# Side-chain swaps in a nanobody against a Luteimonas DUF2188 domain-containing protein

Target, a DUF2188 domain-containing protein from Luteimonas: MSGSILRLLRSGGGWQLLDGETPIFWFPERAKGLEIAQLMAEARALNHGEPVTVQAQTDDGELETLATPGVA

Starting binder, a 123-residue nanobody (VHH): EVQLVESGGGVVQPGGSLRLSCAASGFTISDTNLYWYRQAAGIERELIASITIDGRTAYVDSVKGRFTISRDNSENTMYLQMNSLRAEDTGLYYCTALRFYDGGGYIDYDLYWGQGTLVTVSS

Computed backbone of the complex, before any changes:
Amino acid sequence: MSGSILRLLRSGGGWQLLDGETPIFWFPERAKGLEIAQLMAEARALNHGEPVTVQAQTDDGELETLATPGVA
Amino acid sequence: EVQLVESGGGVVQPGGSLRLSCAASGFTISDTNLYWYRQAAGIERELIASITIDGRTAYVDSVKGRFTISRDNSENTMYLQMNSLRAEDTGLYYCTALRFYDGGGYIDYDLYWGQGTLVTVSS
């Protein structure tokens, strides 16, 4: 499956945003991490025309896939 | 006070042109990534154009070749030139600005939104 994945994981008392396996930003608040991940997903889909998957860790440690801006 | 103010919207015939402006106050756009979104009635907003700090642009396929995003850091203003307008371009157009900064040991951000300017392409 081709495409980009942005993951927001609990780390270091806050939230680490990863581009694939590469850490790129860390936020103390989950809401800020989600906002940036969604914007980056939208912007990347714009540039590449490919779906960008946003995943975020839930309170119980599972990964939840969030709504992703699609290729039209 | 920090503001983004869009202007230049209006009623235009199909095939016509409009130039939207997004004027910033209370911050400088030179260190921001800038975006145009649009929202037609009853649907989710759509990112349609972006311009990076260093001037690289991207567009959704439906506007490529017709719309041009640009920035003028000296006027603290971003623009969207819209040509060959179609009925489906009707909607409320918003600008946004994204600025990252050092938040005291981590990277934080500000994300600013304008109130929108209405574009109506009448048939």

The target site comprises a strand (Phe25, Trp26, Phe27), the following loop residue Pro28, and a helical surface on which hydrophobic Ile36, Leu39, Ala43 and Leu46 lie among polar Lys32, Glu35, Glu42 and Asn47. The binder's CDR3 covers the strand and the early part of the helix, while CDR1, CDR2 and framework residues sit further along it. Numbering is sequential along each chain, without an antibody scheme.

The structures and binding effects described here, however plausible, are computed rather than measured. Each variant is made from and compared with the reference, the best design so far, which is initially the starting binder.

## I53R and A58N

Put simply, I53R with A58N is predicted to make this binder stick far less tightly. In CDR2, Ile53 has no steady target contact, while Ala58 rests against target Leu46 and Asn47. The variant cannot be placed with confidence, so its contacts are unknown. A larger, polar asparagine may fit poorly where a methyl group meets leucine. Neither swap is kept.

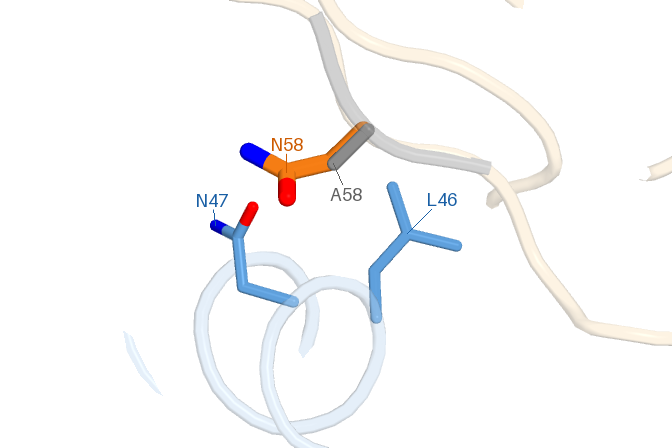
A58N overlaid on the reference pose near target Leu46 and Asn47, with the old side chain gray, the new one orange and target residues blue. Here and below, any dashes link polar atoms that lie close in one sampled model; only those that persist from model to model count as bonds in the text.

## Y35H and I107L

The variant assessed here carries Y35H and I107L, and its predicted binding is weaker than that of the reference. Binder Tyr35 in CDR1 lies against target Leu39, and Ile107 in CDR3 against target Phe25. No reliable pose emerges, but the smaller histidine ring and leucine's shifted branch could each loosen a hydrophobic contact. The reference stands.

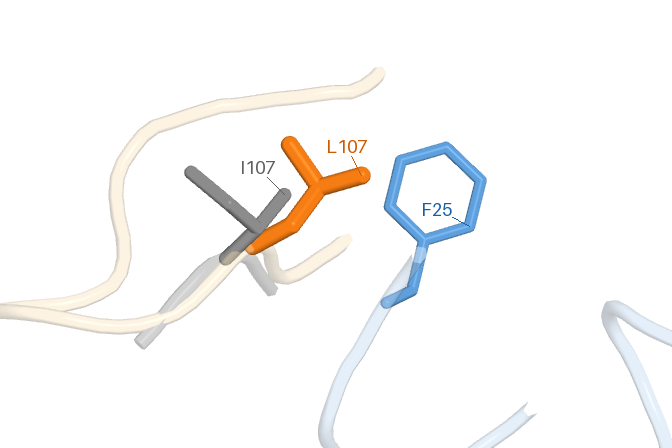
I107L beside target Phe25.

## L98I and Y106H

The L98I and Y106H swaps reduce predicted affinity and are dropped. Within CDR3, Leu98 meets target Ile36 and Leu39, and Tyr106 meets target Trp26 and Pro28. The new arrangement is uncertain. Isoleucine branches closer to the backbone and may fit the helix less well, while histidine offers less surface to the target's rings.

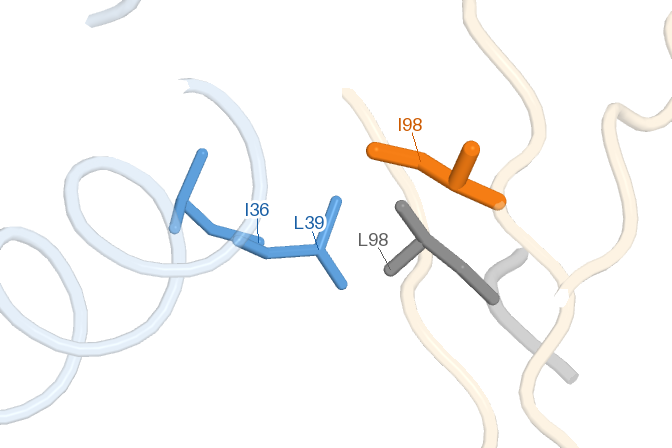
L98I beside target Ile36 and Leu39.

## R56K and L111H

Swap in R56K and L111H and the nanobody is predicted to end up a far stronger binder. Position 56 in CDR2 makes no steady target contact as arginine or lysine. In CDR3, Leu111 lies against target Glu35, whereas His111 lies against target Leu39. Elsewhere, binder Tyr106 gains contact with target Phe27, and binder Tyr109 gains a hydrogen bond to the backbone of target Ile36.

A polar ring may suit this boundary between acidic and hydrophobic surface better than leucine, letting CDR3 settle more closely, although neither swap is tested alone. This variant becomes the reference.

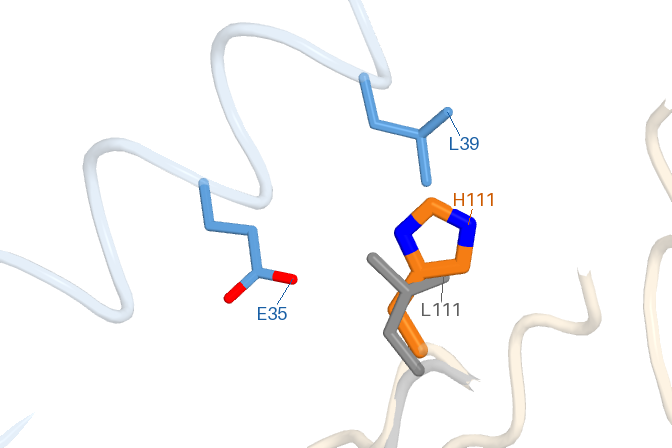
L111H with target Glu35 and Leu39.

## F100P and Y109F

What F100P and Y109F do to predicted binding is weaken it greatly. Binder Phe100 bridges the target's strand and helix through Phe25 and Ile36. Binder Tyr109 contacts target Phe27, Lys32, Glu35 and Ile36, hydrogen bonding to the latter three. The variant has no dependable pose. Proline removes the aromatic bridge and constrains the loop, which could explain the loss whatever the effect of removing the tyrosine hydroxyl. The pair is discarded.

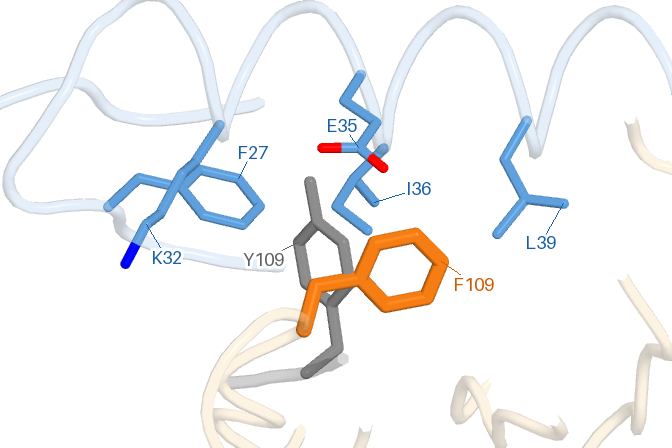
Y109F among target Phe27, Lys32, Glu35, Ile36 and Leu39.

## S50F and F100V

In short, S50F with F100V is expected to make the binder hold far less tightly. Ser50 in CDR2 only grazes target Leu46, and phenylalanine may be too bulky there. Valine at binder position 100 is probably too short to span target Phe25 and Ile36. No trustworthy pose distinguishes these possibilities, and the reference is unchanged.

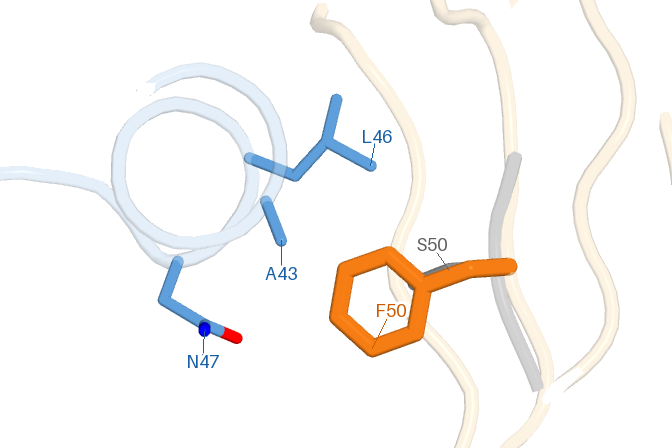
S50F overlaid on the reference pose near target Ala43, Leu46 and Asn47.

## Y106R and I107S

For the variant with Y106R and I107S, computed binding is far weaker than that of the reference. Binder Tyr106 and Ile107 together cover the target from Phe25 to Pro28. The new contacts are unresolved, but charged arginine and small, polar serine seem poor partners for this largely aromatic stretch. Neither is retained.

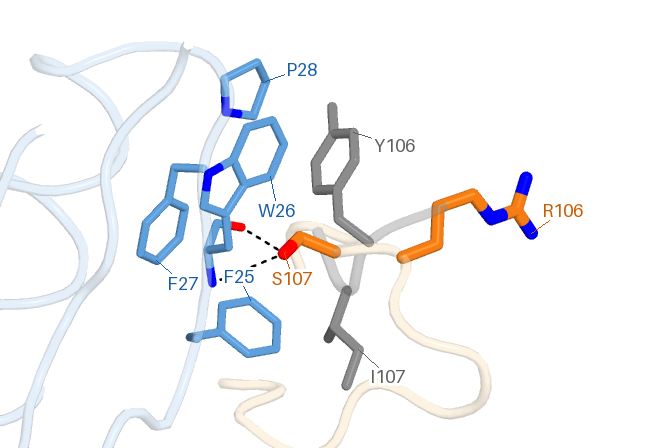
Y106R and I107S with target Phe25, Trp26, Phe27 and Pro28.

## Y35F and H111D

The Y35F and H111D swaps sharply reduce modelled affinity and are set aside. Both original binder residues touch target Leu39, and the variant's placement is uncertain. Phenylalanine removes the polar tip at position 35. Aspartate replaces a ring with a negative charge, which nearby target Glu35 may repel.

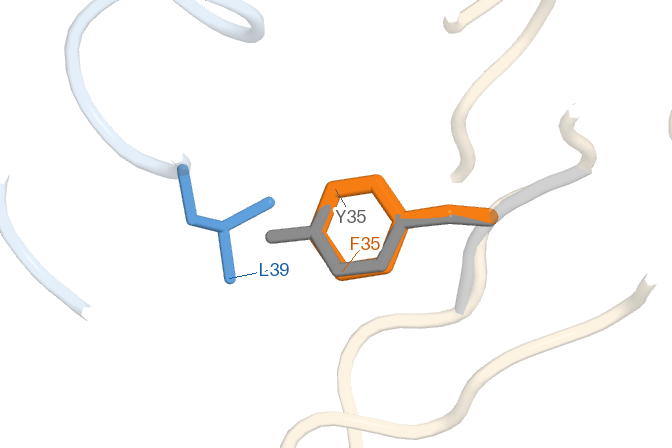
Y35F overlaid on the reference pose beside target Leu39.

## S50R and Y109D

Swap in S50R and Y109D and the predicted result is a much weaker binder, with no settled pose. Aspartate lacks the ring that binder Tyr109 lays between target Phe27 and the helix, and could put like charges together at target Glu35. Arginine adds bulk and charge where binder Ser50 just brushes target Leu46. The reference stays.

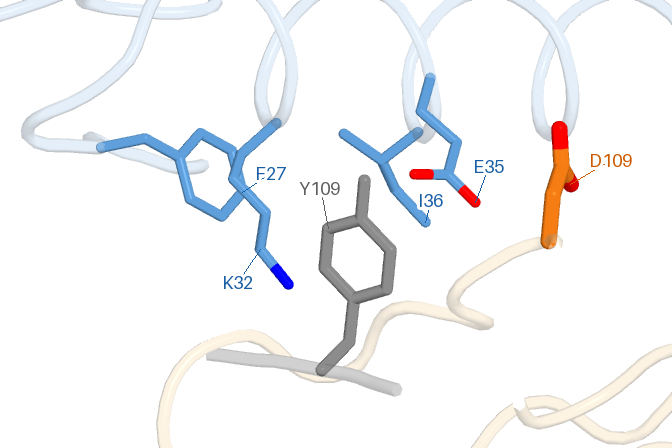
Y109D overlaid on the reference pose among target Phe27, Lys32, Glu35 and Ile36.

## A58Y and F100W

The effect of A58Y and F100W on computed binding is to weaken it greatly. Both enlarge binder side chains already in contact, Ala58 with target Leu46 and Phe100 with target Phe25 and Ile36. Crowding is a plausible cause, though no reliable structure shows it. Neither swap is carried forward.

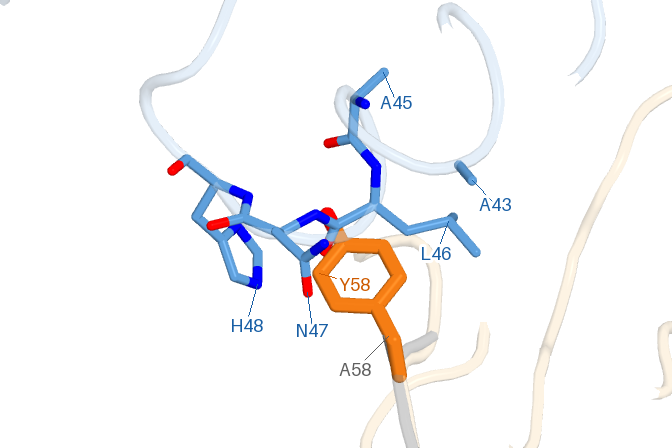
A58Y overlaid on the reference pose near target Ala43, Ala45, Leu46, Asn47 and His48.

## N33W and G105P

Put simply, N33W with G105P makes predicted binding far looser. Neither Asn33 in CDR1 nor Gly105 in CDR3 steadily touches the target, and the variant's pose is uncertain, so contacts do not explain the result. Tryptophan's bulk or proline's rigidity might distort the loops. Both are dropped.

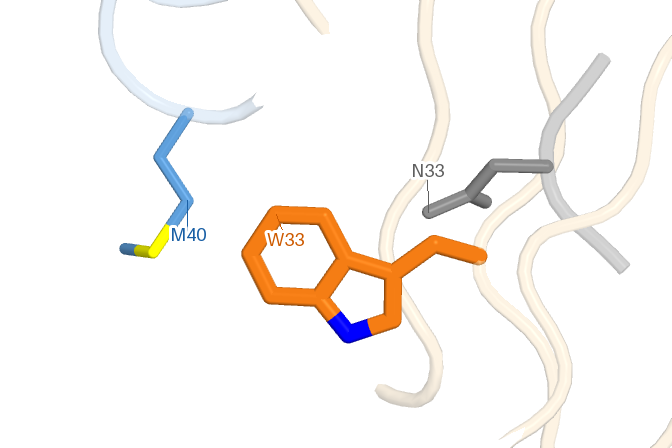
N33W near target Met40.

## A58Q and Y59I

Here the variant carries A58Q and Y59I, and its modelled binding falls far below that of the reference, which is retained. Both CDR2 positions adjoin target Leu46, Ala58 directly and Tyr59 only marginally. The new contacts cannot be assigned. Glutamine may crowd the helix, while isoleucine could alter how CDR2 is supported.

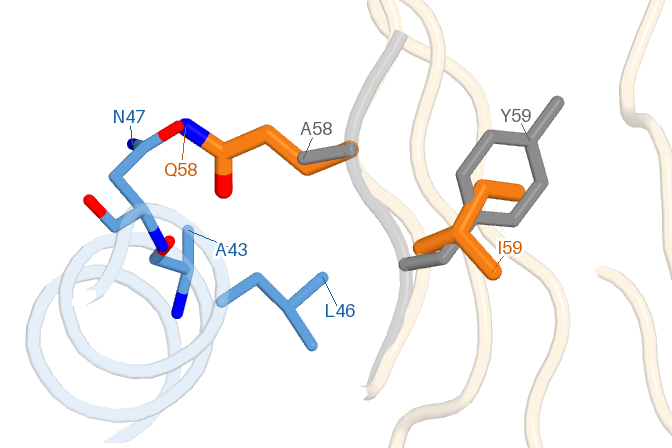
A58Q and Y59I overlaid on the reference pose near target Ala43, Leu46 and Asn47.

## G103R and H111L

The G103R and H111L swaps greatly reduce predicted affinity, leaving no convincing pose. Binder His111, which touches target Leu39, reverts to leucine while Lys56 remains, so the loss is consistent with histidine contributing to the earlier gain. However, although binder Gly103 has no steady target contact, replacing it could also disturb CDR3. The reference is unchanged.

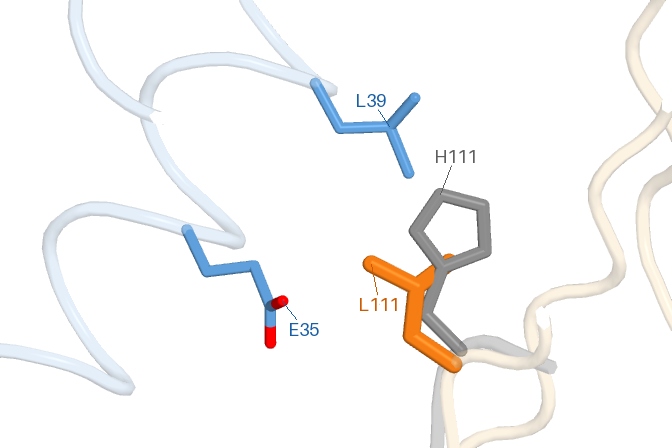
H111L with target Glu35 and Leu39.

## A58N and G105L

With A58N and G105L swapped in, the nanobody is expected to bind far more weakly. Its position on the target is unresolved. Asparagine again replaces the binder's small contact with target Leu46, and leucine may restrict a CDR3 turn at Gly105, which has no steady contact itself. Neither is adopted.

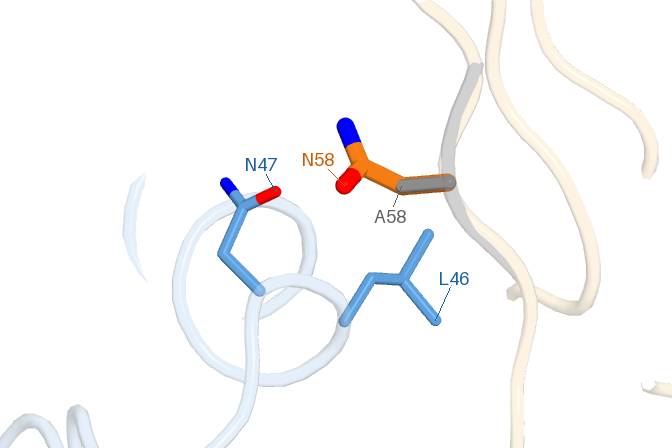
A58N overlaid on the reference pose beside target Leu46 and Asn47.

## Y35R and Y109F

What Y35R and Y109F do to predicted binding is strengthen it. Binder Arg35 preserves the tyrosine's contact with target Leu39, and adds a hydrogen bond to that residue's backbone and a salt bridge with target Glu42. Arginine's hydrocarbon stem and charged tip appear well matched to a leucine beside an acid.

Binder Phe109 still contacts target Phe27, Lys32, Glu35 and Ile36, and its backbone still hydrogen bonds to Lys32. The bonds to target Glu35 and the backbones of Lys32 and Ile36 disappear, and binder Leu98 loses contact with target Ile36. The arginine interactions plausibly outweigh these losses, though the swaps are not separated. The result also points toward proline as the main problem in the earlier F100P and Y109F pair. This variant becomes the reference.

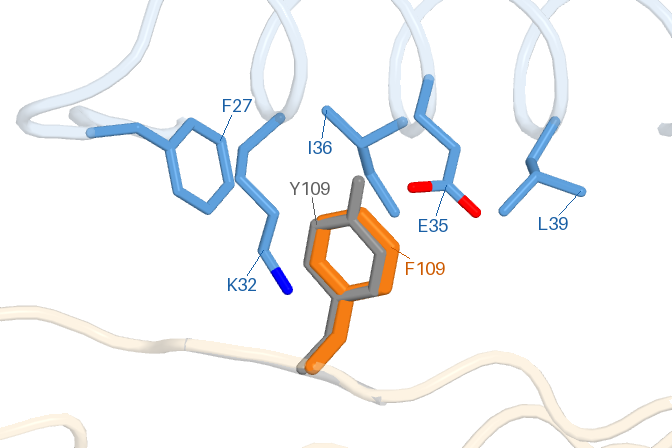
Y109F among target Phe27, Lys32, Glu35, Ile36 and Leu39.

## S50R and L98Q

In short, S50R with L98Q is predicted to make the binder stick far less tightly. Glutamine puts a polar amide where binder Leu98 meets target Leu39. Arginine may not fit where binder Ser50 skims target Leu46. Without a reliable pose, both explanations remain tentative. The pair is discarded.

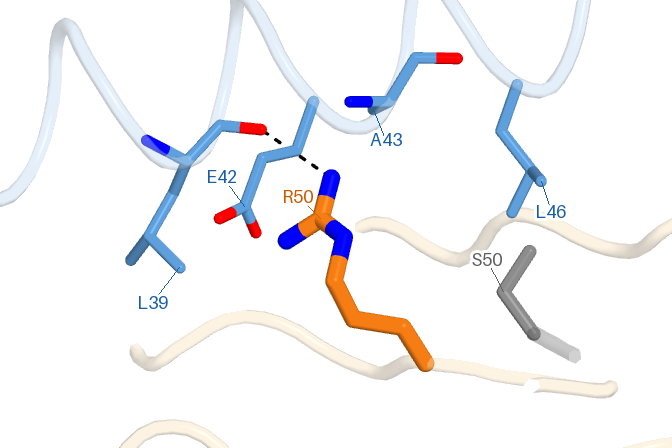
S50R near target Leu39, Glu42, Ala43 and Leu46.

## Y106L and I107Y

For the variant with Y106L and I107Y, predicted binding is far weaker than that of the reference, and the pose is uncertain. Leucine removes the binder's broad ring from target Trp26, Phe27 and Pro28, while tyrosine may be too large to replace binder Ile107 against target Phe25. An aromatic ring at 107 apparently does not compensate for losing one at 106. Neither swap is kept.

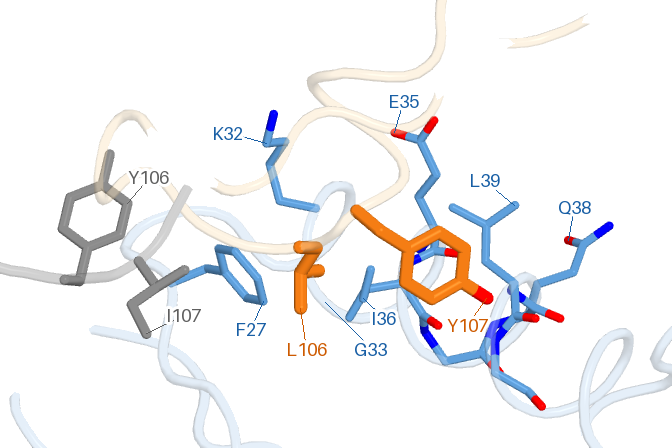
Y106L and I107Y overlaid on the reference pose, with target residues including Phe27, Lys32, Glu35, Ile36 and Leu39.

## The design carrying Y35R, R56K, Y109F and L111H

The best design overall: EVQLVESGGGVVQPGGSLRLSCAASGFTISDTNLRWYRQAAGIERELIASITIDGKTAYVDSVKGRFTISRDNSENTMYLQMNSLRAEDTGLYYCTALRFYDGGGYIDFDHYWGQGTLVTVSS

It is predicted to bind far more strongly than the starting binder, with moderate confidence in the modelled interface.

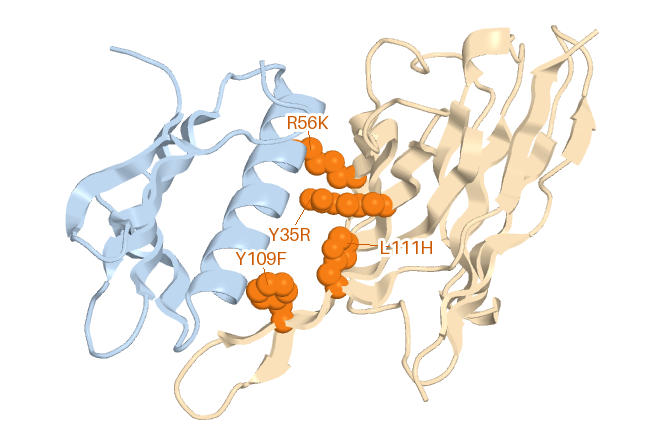
The whole complex, with the target pale blue, the binder pale orange and the Y35R, R56K, Y109F and L111H side chains as orange spheres.

The predictions favor a largely hydrophobic CDR3 across the target's strand and helix. Binder Phe100 bridges target Phe25 and Ile36, Tyr106 covers target Trp26 through Pro28, and Ile107 meets target Phe25. An aromatic ring at binder position 109 lies between target Phe27 and the helix, and its hydroxyl is dispensable, at least alongside Arg35. Binder Leu98 and His111 contact target Leu39, while framework Leu47 and the small Ala58 meet target Leu46.

Around this core, the predictions favor complementary polar partners: binder Arg35 and Tyr37 for target Glu42, and binder Asp108 for target Lys32. They disfavor variants with larger residues at binder positions 50 or 58, aspartate at 109 or 111, replacements for Gly103 or Gly105, or the tested changes at 98, 100, 106 and 107. Because every variant pairs two swaps, these preferences for individual positions remain inferences.